A leucine on the face of a helix marks the middle of this binding site, with small hydrophobic side chains beside it and charged and polar ones around the rim. The target is a DUF1398 domain-containing protein from Thiotrichales, and the binder is a 64-residue minibinder.

Target sequence: MDQTLIQQVSNATLAGTMSFPEVVGHLLKAGVDFYYVDYLTRQKTFYHHTDESVTTTIHYVDLPSVPAQLDKVNLKAIILDSQVNHQTYEAFTRRAMQAGTVGYFAFLTGRRVVYWGRDGESHIEYFPD

Starting binder: SAKEKAKNMSLDELKEVLSLNPYAKEILERVEANGPKSDEELREKAAIIYIAFAEELEELEKQQ

That leucine is the target's Leu80, which the binder meets with its third and fourth helices. Every structure and binding outcome here is computed, not measured. Each design is compared with the baseline, the best binder so far.

Is Ile48→Lys, in the binder's fourth helix, worth keeping?

Prediction: Not especially; binding barely changes. Lysine keeps isoleucine's contact with target Val84 and also reaches Gln83, so its long carbon stem may stand in for the hydrophobic side chain. The baseline stays.

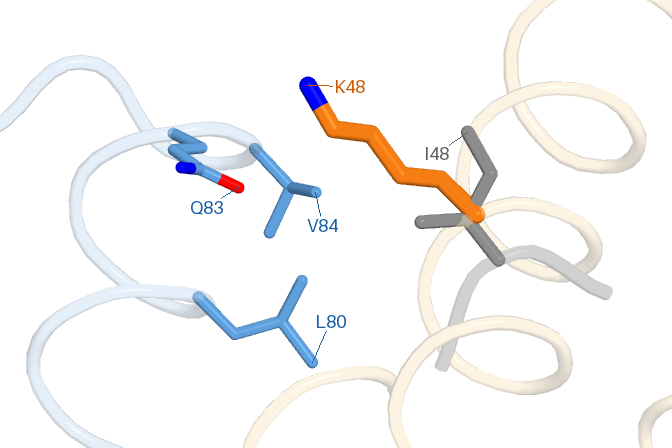
Ile48→Lys near target Leu80, Gln83 and Val84, with the old side chain gray, the new one orange and the target's residues blue. Each close-up shows one of several predicted models, with close polar atoms joined by dashes; only those that persist from model to model count as bonds in the text.

If the binder carries Lys45→Asn and Glu56→Asp, does binding get stronger?

Prediction: No, it weakens instead. In the baseline, Lys45 hydrogen-bonds to the backbone of target Val84, and Glu56 forms a salt bridge with target Lys76. The shorter replacements may not reach, though the design has no reliable pose to check.

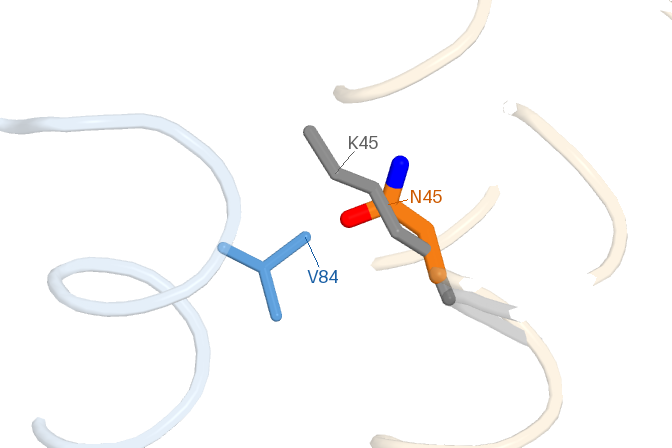
Lys45→Asn beside target Val84.

Do Arg30→Leu and Glu56→Ala hurt how the binder sticks?

Prediction: Yes, badly. Neither replacement can form the original salt bridges, from third-helix Arg30 to target Asp81 and from Glu56 to target Lys76. That is a plausible cause, but the binder's placement becomes uncertain.

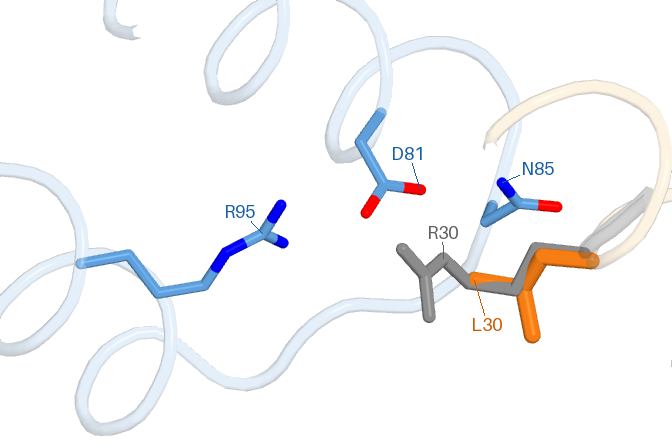
Arg30→Leu near target Asp81, Asn85 and Arg95.

Where does a design with Tyr23→Val, Arg30→Gln, Val31→His and Ile49→Leu stand?

Prediction: Far behind the baseline. The original residues span the site: Tyr23 lies against target Val73, Asn74 and Ala77, while the other three meet target Asp81, Val84 and Leu80, respectively. With four mutations and no trustworthy pose, the blame cannot be divided.

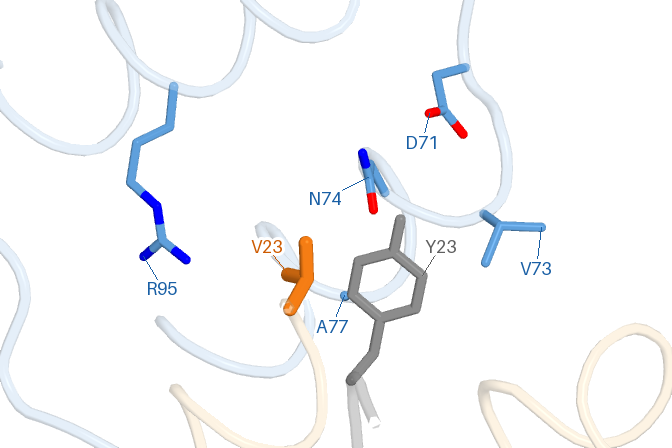
Tyr23→Val near target Asp71, Val73, Asn74 and Ala77.

True or false: Ile48→Thr with Glu56→Arg changes binding very little?

Prediction: True. Threonine only grazes target Leu80 and Val84, and arginine gives up the salt bridge to target Lys76 without finding a steady partner. That bridge therefore looks dispensable here. The starting binder remains the baseline.

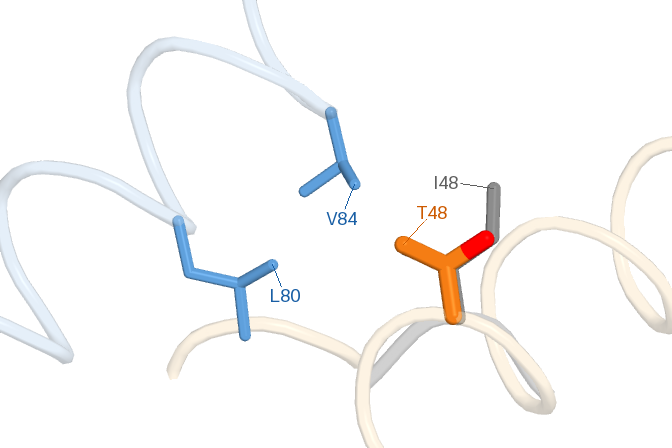
Ile48→Thr beside target Leu80 and Val84.

If Asn21→Met, in a binder loop, is the only difference, does binding remain the same?

Prediction: No, it increases greatly. Asparagine has no lasting target contact, whereas methionine brushes target Val73, and nearby binder Tyr23 gains a hydrogen bond to target Asp71. So light a touch hardly explains the gain; perhaps methionine also helps settle the start of the third helix. This becomes the baseline.

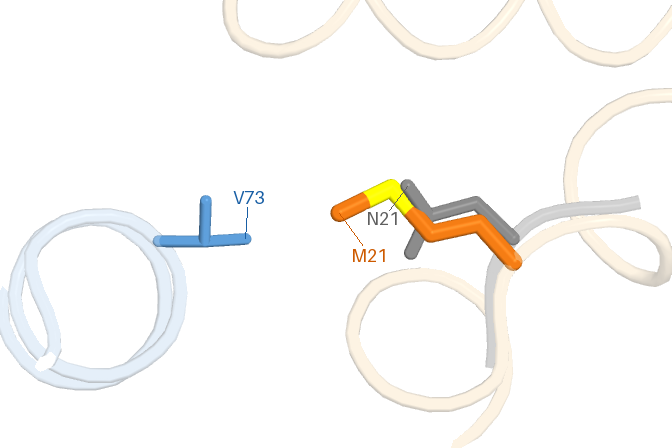
Asn21→Met beside target Val73.

Are Tyr23→Phe and Val31→Leu worth adopting?

Prediction: No, binding declines sharply. Phenylalanine keeps the ring's packing but lacks the hydroxyl that bonds to target Asp71. Leu31 preserves the backbone hydrogen bond to target Asn85, while binder Ile48 loses its contact with target Val84. Either mutation could be responsible.

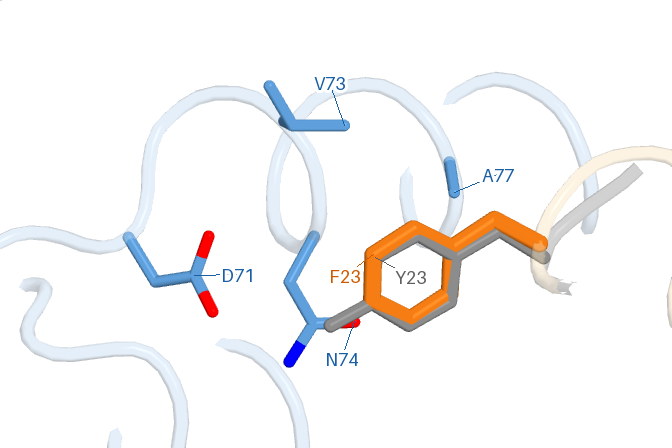
Tyr23→Phe among target Asp71, Val73, Asn74 and Ala77.

With Arg30→Lys and Phe53→Trp, does binding get stronger?

Prediction: Yes, it does. Lysine keeps the salt bridge to target Asp81 and rests against Asn85. Tryptophan, in the fourth helix, covers target Lys76, Ala77 and Leu80 as phenylalanine does, and binder Lys45 gains packing against target Val84. The bonds from Tyr23 to target Asp71 and from Glu56 to target Lys76 disappear, suggesting neither is essential. Both mutations enter the baseline.

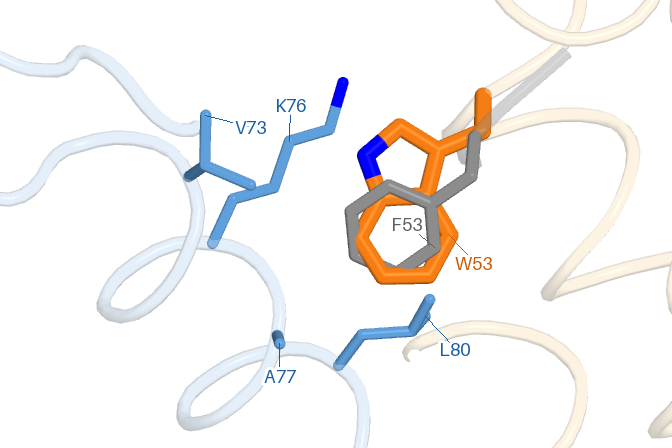
Phe53→Trp near target Val73, Lys76, Ala77 and Leu80.

Does Ile48→Lys hurt on this new baseline?

Prediction: No, likely no real effect. Lysine again adds target Gln83 to the existing Val84 contact, and the mutation is left out.

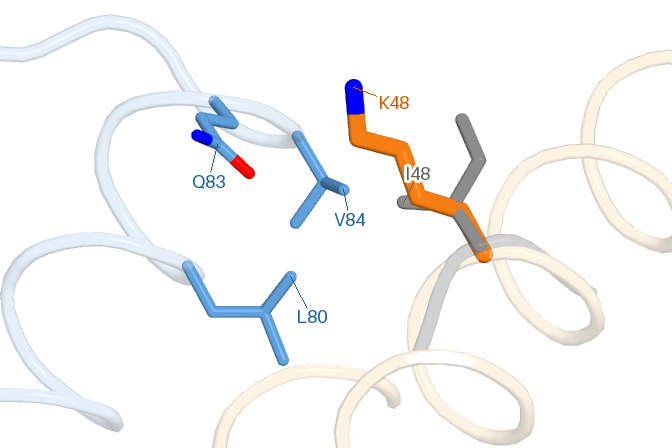
Ile48→Lys beside target Leu80, Gln83 and Val84.

Where does the combination of Leu18→Ala, Ile48→Lys, Ala52→Val and Trp53→Phe stand?

Prediction: Ahead of the baseline. Lys48 now lies against target Leu80 and Gln83 and hydrogen-bonds to the latter, and binder Glu56 regains its bridge to target Lys76. Val52 and Phe53 keep their predecessors' contacts, while position 18, in the second helix, still has no steady hold on the target. No single mutation can claim the credit, and all four are carried forward.

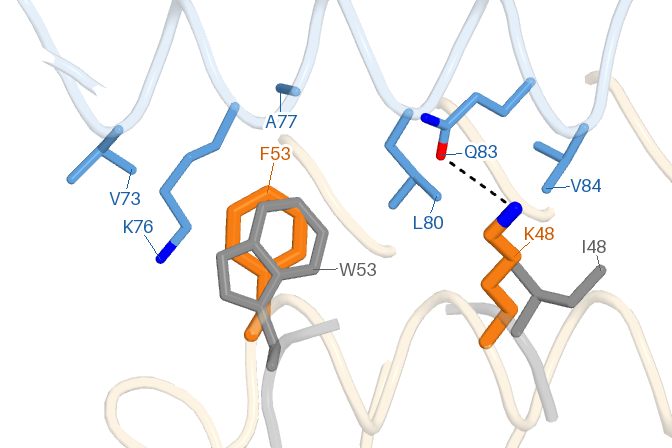
Trp53→Phe and Ile48→Lys near target Lys76, Ala77, Leu80, Gln83 and Val84.

True or false: Tyr23→Asp, Asn34→Trp, Lys48→Arg and Phe53→Asp together change binding very little?

Prediction: False; binding deteriorates severely, and no dependable pose emerges. Two aromatic rings covering target Val73, Ala77 and Leu80 become small, charged side chains, probably a poor match for that greasy surface. The hydrogen bonds from Asn34 to target Asn85 and from Lys48 to target Gln83 are also at risk.

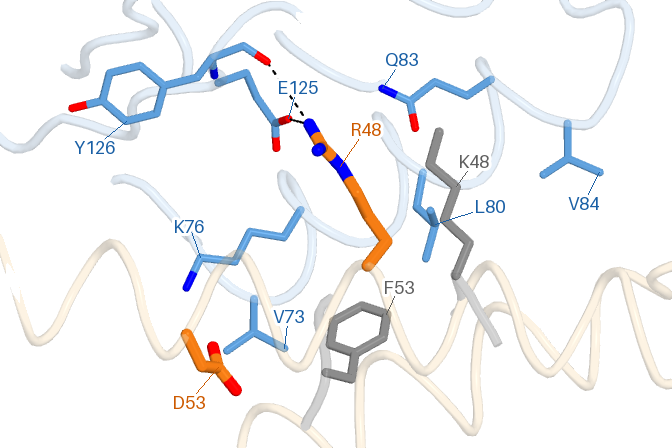
Lys48→Arg and Phe53→Asp near target Lys76, Leu80, Gln83 and Val84.

If Lys30→Leu and Val31→Tyr are the only differences, does binding remain the same?

Prediction: No, it decreases greatly. Leucine cannot replace lysine's salt bridge to target Asp81, and tyrosine may be too bulky where valine meets target Val84. Both reasons are inferences, since the binder cannot be placed with confidence.

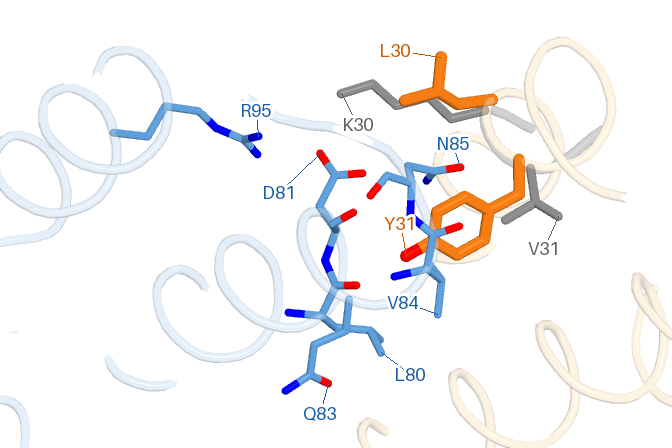
Lys30→Leu and Val31→Tyr, laid onto the baseline's pose, near target Asp81, Val84, Asn85 and Arg95.

Is Lys48→Glu worth keeping?

Prediction: No, binding declines with it. Glutamate loses lysine's contacts with target Leu80 and Gln83 and only skims Val84, while binder Val31 also stops packing against that valine. A shorter, negative side chain seems less suited to this partly hydrophobic spot.

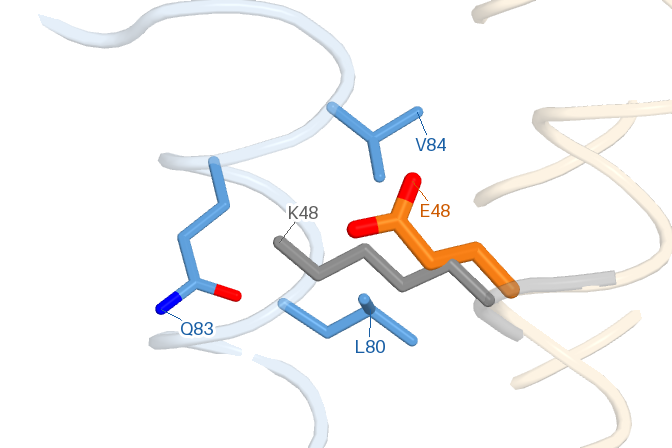
Lys48→Glu beside target Leu80, Gln83 and Val84.

If the binder carries Lys30→Arg, Lys48→Met, Val52→Tyr and Glu61→Leu, does binding strengthen?

Prediction: No, it weakens. Tyr52 reaches a new hydrogen-bond partner, target Glu125, but Met48 trades target Leu80 and Gln83 for Val84. Arg30 keeps its salt bridge without lysine's packing, and position 61 has no steady target contact either way. The losses may outweigh the new bond.

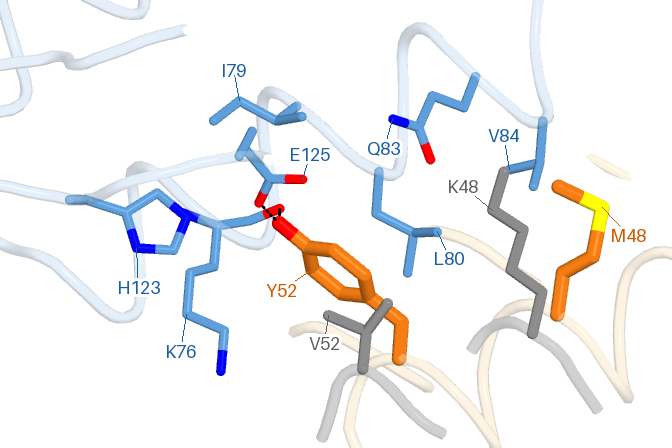
Val52→Tyr and Lys48→Met near target Lys76, Leu80, Gln83, Val84 and Glu125.

Do Ile27→Ser and Lys45→Tyr hurt the binder's grip?

Prediction: Yes, a great deal. Third-helix Ile27 nestles against target Ala77, Leu80 and Asp81, a space that small, polar serine probably cannot fill. Tyrosine may also break Lys45's hold on target Val84. The modelled pose is too uncertain to tell.

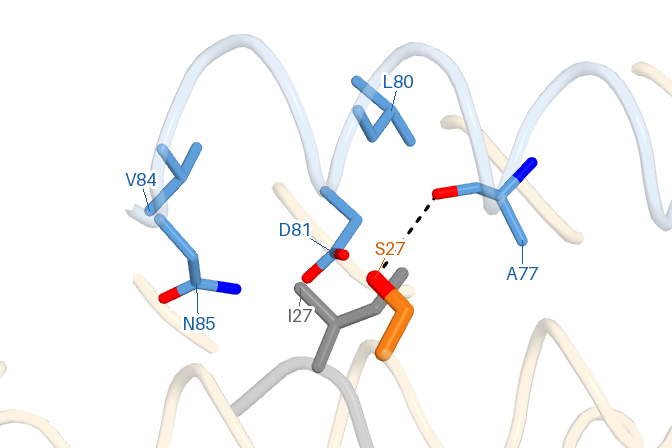
Ile27→Ser near target Ala77, Leu80 and Asp81.

Where do Ile27→Tyr, Lys30→Arg, Lys48→Trp and Phe53→Arg leave the binder?

Prediction: Far behind the baseline, with no convincing pose. Binder Ile27, Lys48 and Phe53 all touch target Leu80, so two bulky rings and a charge in place of phenylalanine plausibly disrupt the center of the interface.

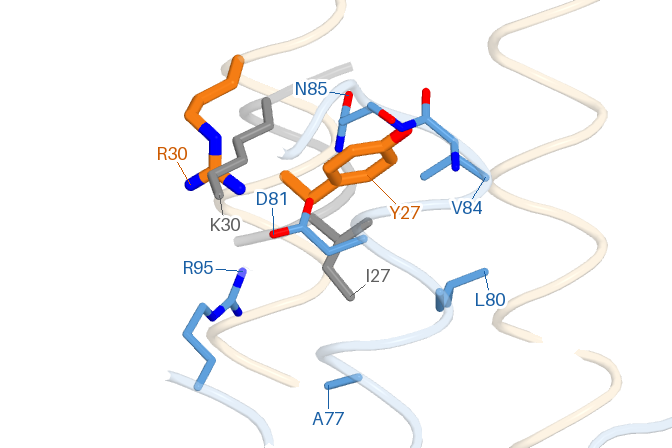
Ile27→Tyr and Lys30→Arg, laid onto the baseline's pose, near target Ala77, Leu80, Asp81 and Asn85.

True or false: Asn34→Phe, in the third helix, changes binding very little?

Prediction: False; binding deteriorates sharply. Asparagine's hydrogen bond to target Asn85 goes, and phenylalanine finds no stable contact. Binder Lys48 also loses its hydrogen bond to target Gln83 while gaining contact with Val84. Because this mutation comes alone, it is good evidence that the small amide matters.

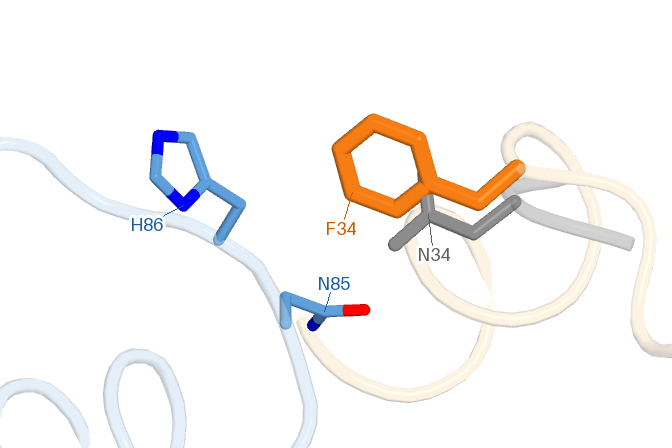
Asn34→Phe beside target Asn85 and His86.

The best design overall carries Leu18→Ala, Asn21→Met, Arg30→Lys, Ile48→Lys and Ala52→Val, with position 53 back at phenylalanine. It is predicted to bind far better than the start, and its interface is modelled with confidence.

Final binder: SAKEKAKNMSLDELKEVASLMPYAKEILEKVEANGPKSDEELREKAAKIYIVFAEELEELEKQQ

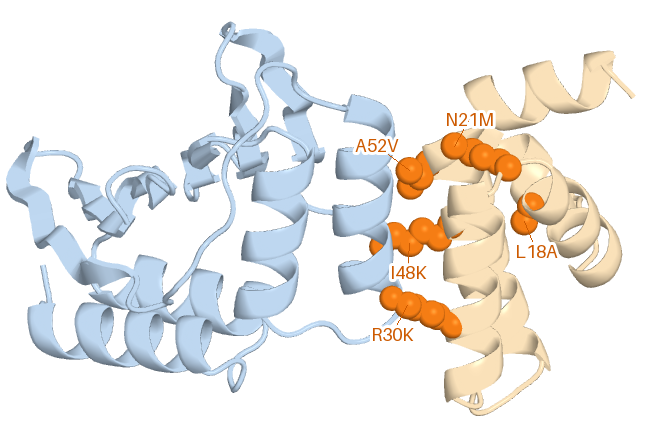
The final complex, with the target pale blue, the binder pale orange and the side chains that differ from the start as orange spheres.

The predictions favor a hydrophobic center against target Val73, Ala77, Leu80 and Val84. The binder supplies it with aromatic rings at Tyr23 and position 53 (phenylalanine or tryptophan), and with aliphatic side chains at Ile27, Val31, Ile49 and Val52. At its edge, Met21 gives the clearest computed gain from a single mutation.

Around that center, they favor matched polar partners: a positive charge at binder position 30 for target Asp81, Asn34 for target Asn85, and Lys45 for the backbone of target Val84. Binder position 48 accepts isoleucine or lysine, and Glu56's salt bridge appears optional.

The clearest things to avoid are phenylalanine at 34 and glutamate at 48, each predicted to weaken binding on its own. Designs that put charges in place of the aromatic rings, remove the charge at 30, enlarge Val31 or replace Ile27 also fare poorly in the models, though those changes always come with other mutations.